# Reading a nanobody interface, change by change

The target is a bacterial DUF2007 domain-containing protein: MKELLRTNDPVRLSFLTSLLRDADIRVVQMDAHTSIVEGSIGAIQRRLMVADEDYAPARRLLLDAGEDMPDA

The starting nanobody, numbered sequentially along its chain: QVQLVESGGGLVQAGGSLTLSCVASGRTLSSYNMGWFRQAPGKEREFVAAIIPRIGKNNYADSVKGRFTISRDDAKNTVYLQMNSLKPEETAVYYCAASEGGYRLFASSGDAYWGQGTQVTVSS

Predicted complex (target, then binder):
Amino acid sequence: MKELLRTNDPVRLSFLTSLLRDADIRVVQMDAHTSIVEGSIGAIQRRLMVADEDYAPARRLLLDAGEDMPDA
Amino acid sequence: QVQLVESGGGLVQAGGSLTLSCVASGRTLSSYNMGWFRQAPGKEREFVAAIIPRIGKNNYADSVKGRFTISRDDAKNTVYLQMNSLKPEETAVYYCAASEGGYRLFASSGDAYWGQGTQVTVSS
């Protein structure tokens, strides 16, 4: 499994998950936290994870749809 | 700028149908990504359906596939959501969203335009 992106925006997460699944790309959401520290609880990100072989096509789909993607 | 106004919400019995409309003003939306989202009390706003011109097909949340249809009338600058076989858990405020590509398609703040929402209540 490889991380496609992270976001704390539930609107983005909900949309991108549906977009990928409509393209027959299996996607798993995971919380991206390791421990609770002062002032960081509200910065917890959720991770969109795909299989390694799906990473390149998933990234291409998001870029083609006009989504801003972080550096690889 | 773009203003979005939703309408067509109301009270309906489970198994019933509603058509939501989203009228845009300020700009023609033919090249925009258009979407419907919904938010039930105490829950996060979630995706329902979208038209994304660059990828050539409409997209739906798994929970509404086969029951909801998004469409657009460019002449009226209007986007529709046809909702059939409605379930009580689909009670929510439904929001129309519009975005141009190049950033985040439907961010909860920043790059997207949002309407005020229309209430849909599905009674059992």

All structures and binding effects here are computed, not measured, and may be mistaken.

## N59Y

The nanobody's Asn59, in CDR2, rests against target Leu19 and hydrogen-bonds to target Asp22. What does an aromatic ring do here?

Prediction: The modelled interface is about as good as before. Tyr59 lies against both residues without the hydrogen bond, so added packing may offset lost polar contact. The starting design remains the parent, on which changes are made.

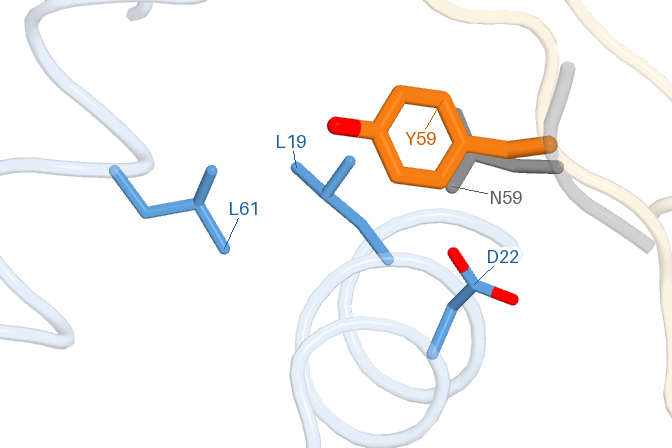
N59Y beside target Leu19, Asp22 and Leu61, with the old side chain gray, the new one orange and target residues blue. In every panel, a dashed line is a polar contact in that particular model; some don't hold up in repeat predictions, and the text doesn't count them.

## S99A+R104G+A112T

In CDR3, Arg104 presses against target Arg12, while Ser99 and Ala112 make no lasting contact. What follows from changing all three?

Prediction: The modelled interface improves greatly, and this variant becomes the parent. Gly104 forms a backbone hydrogen bond with target Gly66; Ala99 and Thr112 stay out of contact. Relief of repulsion between the arginines is a plausible cause, though no change is tested alone.

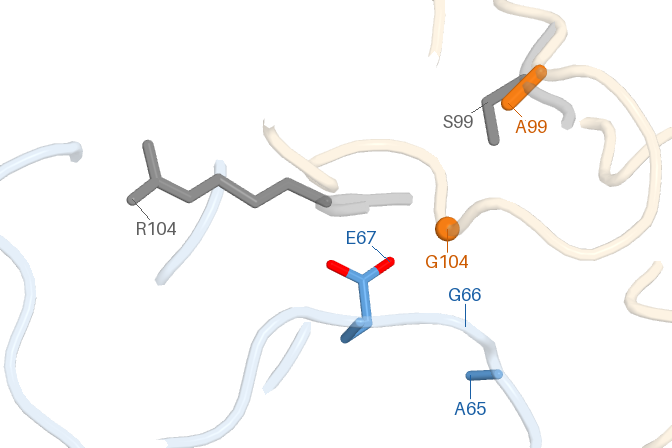
R104G and S99A near target Ala65, Gly66 and Glu67, with the old binder laid onto the new pose.

## F106N

Phe106 in CDR3 covers target Val11, Arg12 and Phe15, and its backbone bonds to target Glu67. Does a small amide suit this spot?

Prediction: The change is expected to destabilize the complex. Asn106 keeps only the Arg12 contact, probably leaving a greasy patch poorly covered.

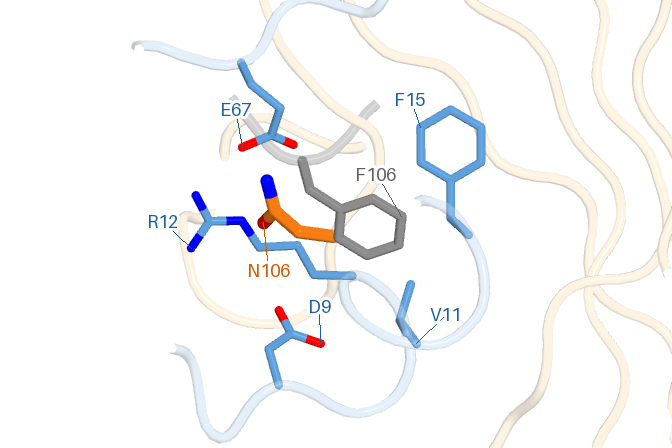
F106N among target Asp9, Val11, Arg12, Phe15 and Glu67.

## S31N+G104R+A107G

Ser31 in CDR1 has no stable contact, Gly104 bonds to target Gly66, and Ala107 grazes the target's Gly66–Asp68 loop. How does this trio fare?

Prediction: The modelled interface deteriorates. Arg104 lacks the backbone bond, Gly107 brushes target Asp9, Val11 and Arg12, and Asn31 stays uninvolved. This fits a preference for glycine at 104 without proving it.

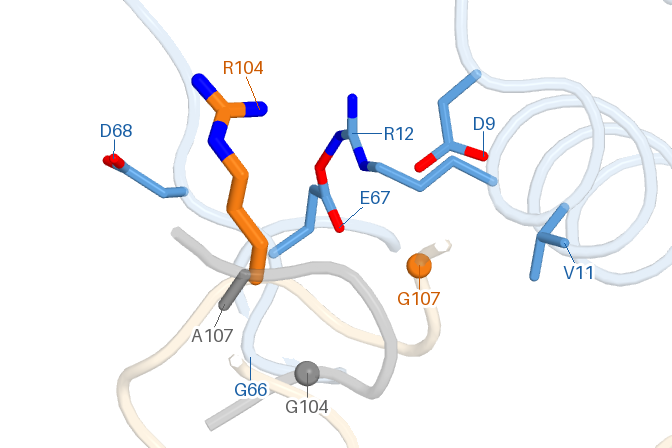
G104R and A107G near target Asp9, Val11, Arg12 and Gly66–Asp68, with the old binder laid onto the new pose.

## G102R

Gly102 in CDR3 only skims target Gly66. What happens with a long, positive side chain?

Prediction: A less stable complex is computed. Arg102 finds no steady partner, and the nanobody loses its Asn33 hydrogen bond to target Ala65 and its Arg54 salt bridge to target Asp64. Glycine may allow a loop shape that supports them.

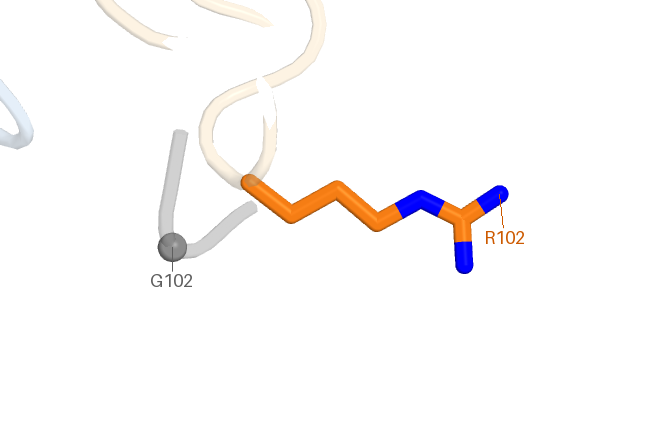
G102R, with no target residue close enough to draw.

## Y103I

Tyr103 in CDR3 lightly touches target Ala65 and Gly66. Is a branched aliphatic side chain a match for it?

Prediction: This change is predicted to destabilize the complex. Ile103 just reaches Gly66, and the nanobody's Arg54 and Lys57 lose their salt bridges. The effect looks indirect, perhaps through loop shape.

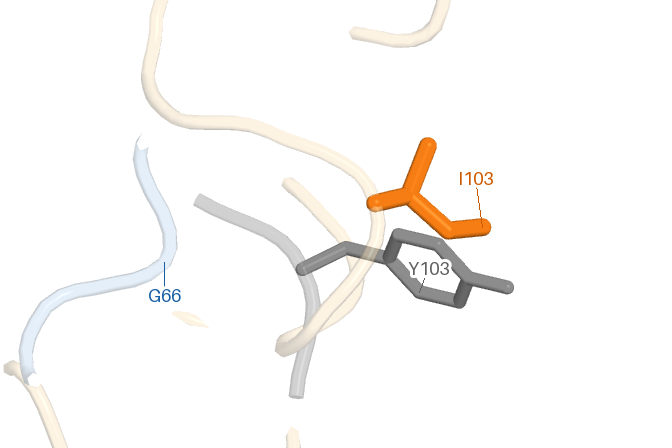
Y103I beside target Gly66.

## Y103H

What if that same lightly touching Tyr103 becomes a smaller, polar ring?

Prediction: Again the modelled interface deteriorates. His103 grazes target Asp68, while the nanobody's Asn33 and Ile52 let go of target Ala65. A ring alone seems insufficient, and the sparse contacts at 103 do not say why.

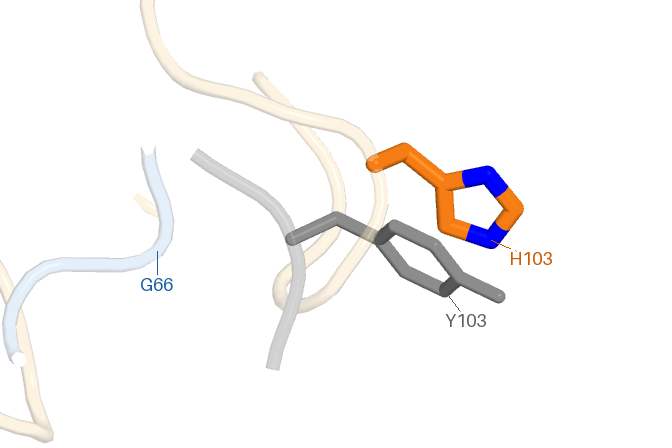
Y103H beside target Gly66.

## L105F

Leu105 in CDR3 sits on target Phe15, with a backbone bond to target Glu67. What does an aromatic replacement bring?

Prediction: The change is predicted to stabilize the complex, making this variant the parent. Phe105 keeps both interactions, and neighbouring Phe106 now also packs against Glu67. A broad, flat ring probably fits Phe15 more snugly.

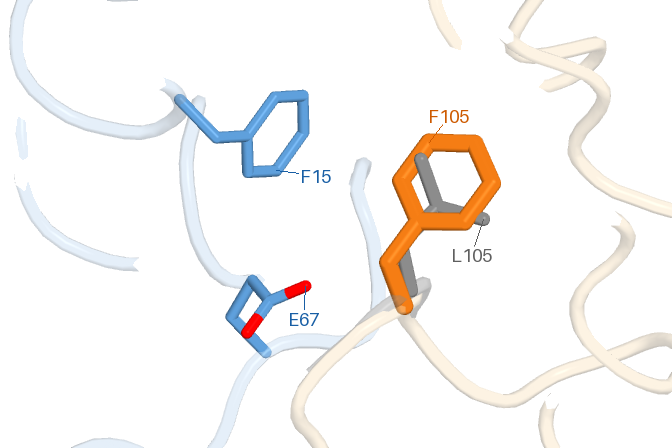
L105F beside target Phe15 and Glu67.

## A107K

Ala107 sits at the fringe of target Gly66, Glu67 and Asp68. How does lysine behave near these acids?

Prediction: The modelled interface deteriorates sharply. Lys107 forms no salt bridge and instead brushes target Asp9 and Val11, while the nanobody's Asn33 and Ile52 lose target Ala65. CDR3 appears to settle differently.

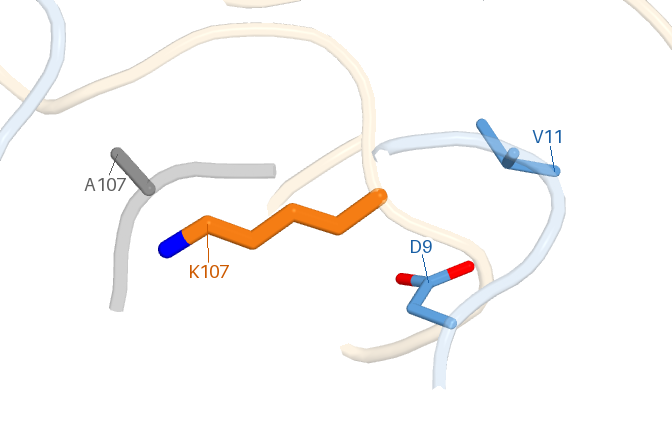
A107K near target Asp9 and Val11.

## K57H+F106Y+A107H

Lys57 in CDR2 holds target Asp22 by a salt bridge and a hydrogen bond. Phe106 covers target Val11, Arg12, Phe15 and Glu67, and Ala107 borders the acidic loop. What do three polar rings do?

Prediction: Together they are predicted to destabilize the complex severely. His57 scarcely reaches Asp22, and although His107 meets target Asp68, both Tyr106 and Phe105 lack their backbone bonds to Glu67. Losses at two separate sites probably add up.

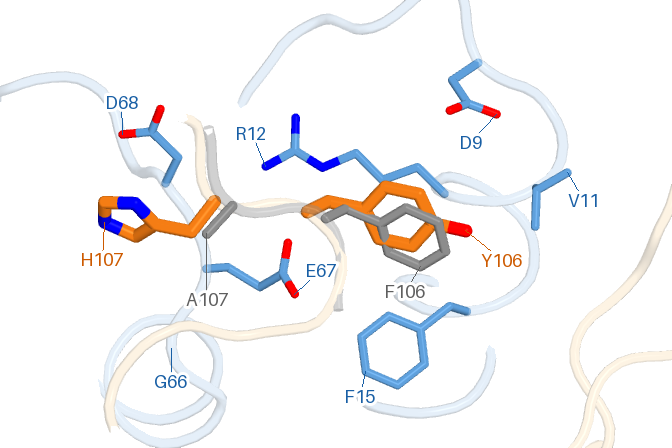
F106Y and A107H among target Asp9, Val11, Arg12, Phe15 and Gly66–Asp68.

## N59K+G104N+F106L

Asn59 bonds to target Asp22, Gly104 bonds to target Gly66, and Phe106 spans the patch around target Phe15. What comes of changing all three anchors?

Prediction: The computed complex is much less stable. Lys59 gains a salt bridge to Asp22, but Lys57 loses its own. Asn104 keeps the Gly66 bond and adds one to target Glu67, while Leu106 loses Phe15 and Glu67. New polar contacts apparently fail to repay these losses.

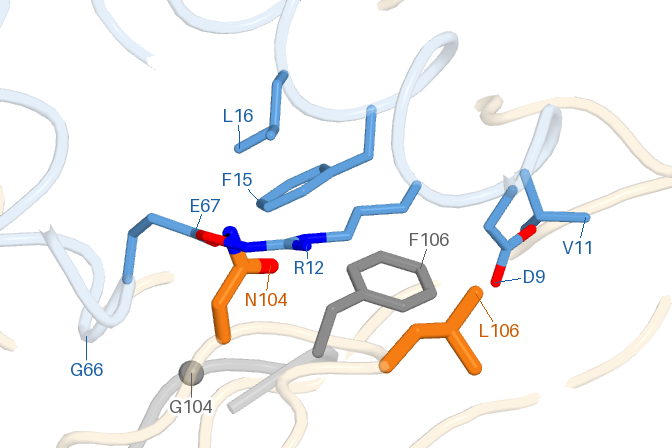
F106L and G104N among target Asp9, Val11, Arg12, Phe15, Leu16, Gly66 and Glu67.

## G102V+G104M+S108R

Gly102 skims target Gly66, Gly104 bonds to it, and Ser108 hydrogen-bonds to target Asp68. How does CDR3 respond to three larger residues?

Prediction: A large deterioration of the modelled interface follows. Val102 makes only glancing contact, Met104 and Arg108 make none that lasts, and both backbone bonds to target Glu67 vanish. The combined bulk may prevent close backbone pairing.

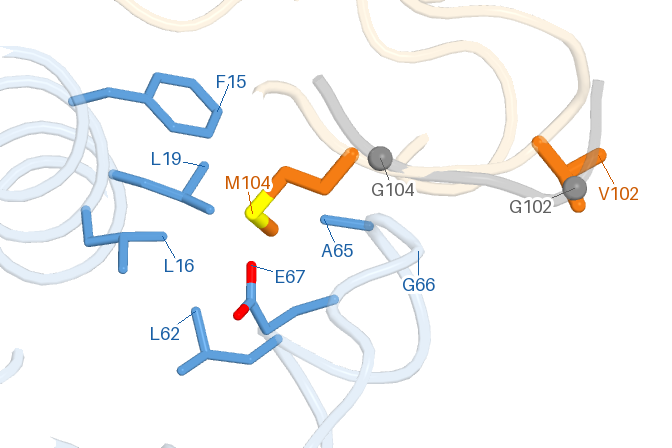
G104M and G102V near target Phe15, Leu16, Leu19, Leu62 and Ala65–Glu67.

## G102D+F105Y+S108V

Gly102 lies by target Gly66, Phe105 rests on target Phe15, and Ser108 bonds to target Asp68. What is the effect of this mixed set?

Prediction: The modelled interface deteriorates. Tyr105 leaves Phe15 for target Arg12, Gly66 and Glu67; Val108 moves to target Asp9, Pro10 and Val11; Asp102 still just grazes Gly66. The loop seems to slide, with no single cause established.

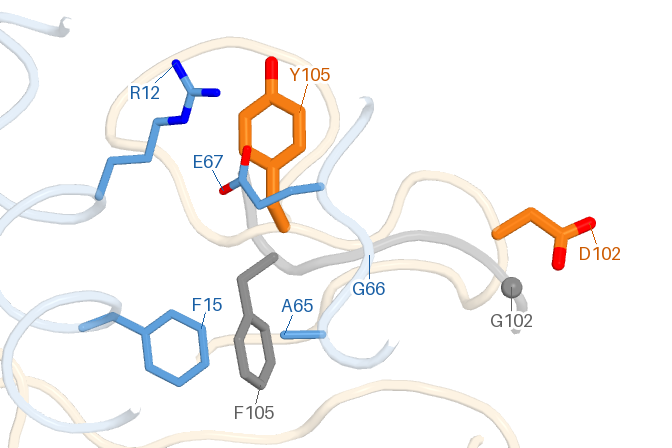
F105Y and G102D near target Arg12, Phe15 and Ala65–Glu67.

## I52S+N59R+Y103L

Ile52 in CDR2 packs against target Phe15 and Ala65, Asn59 bonds to target Asp22, and Tyr103 brushes target Ala65 and Gly66. How do these replacements play out?

Prediction: They are expected to destabilize the complex greatly, and the pose shifts. Ser52 loses contact, Arg59 lies on target Phe15 and Leu19 without pairing with Asp22, and Leu103 meets Gly66. Lost hydrophobic support at 52 may contribute.

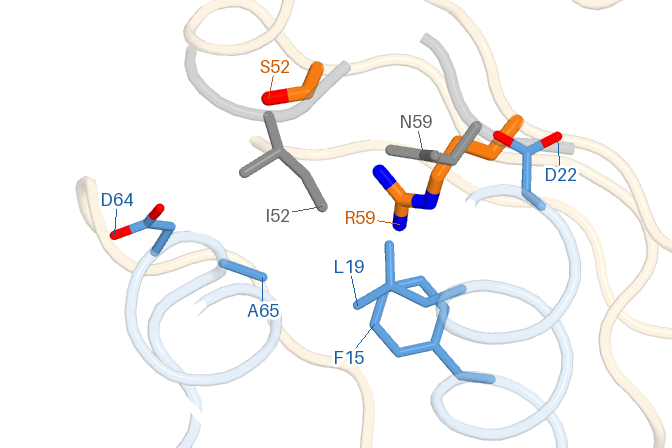
N59R and I52S near target Phe15, Leu19, Asp22, Asp64 and Ala65.

## I52V+I55V+Y103F

Ile52 touches target Phe15 and Ala65, Ile55 touches target Leu61 and Ala65, and Tyr103 sits at the edge. Does trimming one heavy atom from each matter?

Prediction: The modelled interface deteriorates as the pose moves. Val52 keeps its partners, Val55 trades Ala65 for target Asp64, and Phe103 takes up Phe15 while Phe105 loses it. Even conservative changes, combined, seem able to rearrange the packing.

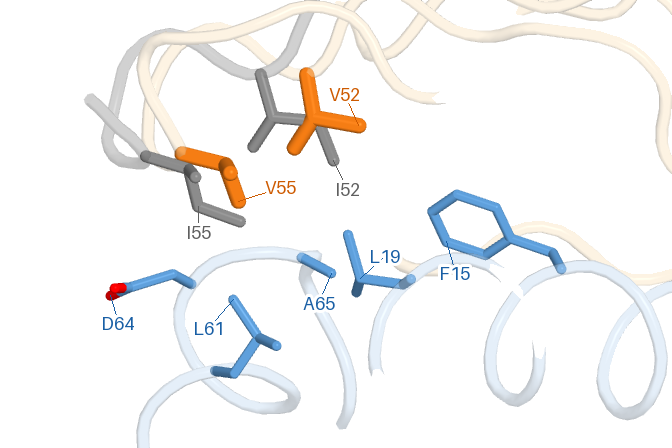
I55V and I52V near target Phe15, Leu19, Leu61, Asp64 and Ala65.

## F105Y

Phe105 lies on target Phe15 and bonds through its backbone to target Glu67. What does one added hydroxyl do by itself?

Prediction: It is predicted to destabilize the complex strongly. Tyr105 again swaps Phe15 for target Arg12, Gly66 and Glu67, and Phe106 loses target Val11, Arg12 and its Glu67 bond. The hydroxyl probably suits this nonpolar site poorly. The earlier variant containing F105Y suffers less, so effects need not simply add.

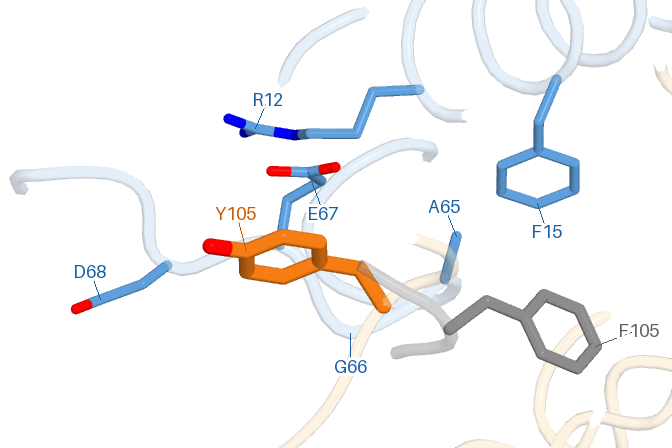
F105Y near target Arg12, Phe15 and Ala65–Asp68.

## A107S

Ala107 makes only faint contact with the target's Gly66–Asp68 loop. Does a hydroxyl matter here?

Prediction: The modelled interface deteriorates greatly. Like lysine, Ser107 drifts toward target Asp9 and Val11, and the nanobody's Lys57 releases target Asp22. Bulk alone cannot explain both results; alanine may favor the loop conformation that faces Asp68.

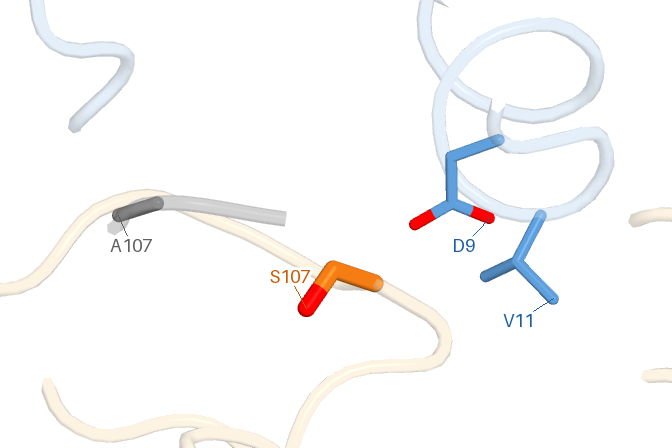
A107S near target Asp9 and Val11.

## What this target wants

The best design carries S99A+R104G+L105F+A112T and is predicted to form a far more stable complex than the start: QVQLVESGGGLVQAGGSLTLSCVASGRTLSSYNMGWFRQAPGKEREFVAAIIPRIGKNNYADSVKGRFTISRDDAKNTVYLQMNSLKPEETAVYYCAAAEGGYGFFASSGDTYWGQGTQVTVSS

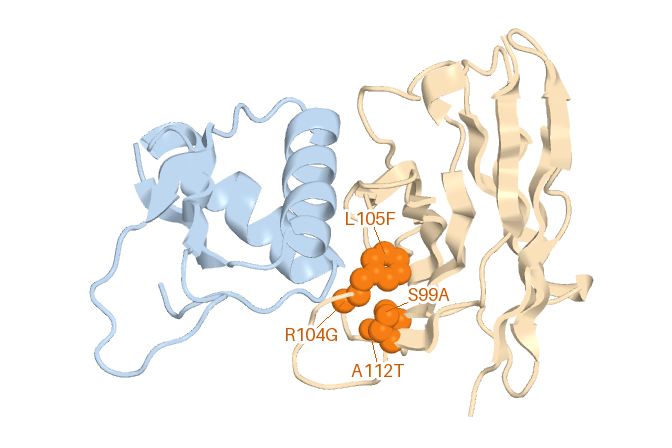
The whole final complex, with the target pale blue, the binder pale orange and side chains that differ from the start as orange spheres.

The predictions favor nonpolar cover for the target's helical patch around Val11 and Phe15. Phenylalanines at nanobody positions 105 and 106 supply it, alongside Ile52 and framework Phe37 and Phe47, while Ile55 covers target Leu61 and Ala65.

They also favor close pairing with the target's Gly66–Asp68 loop, through the backbones of Gly104, Phe105 and Phe106 and a small hydrogen-bonding Ser108. Around the rim, Lys57, Lys65 and Asn59 engage target Asp22, and Arg54 pairs with target Asp64.

The models disfavor tyrosine at 105, asparagine at 106 and, less certainly, arginine at 104 near target Arg12. They favor keeping Gly102, Tyr103 and Ala107, which hardly touch the target yet may hold CDR3 in shape.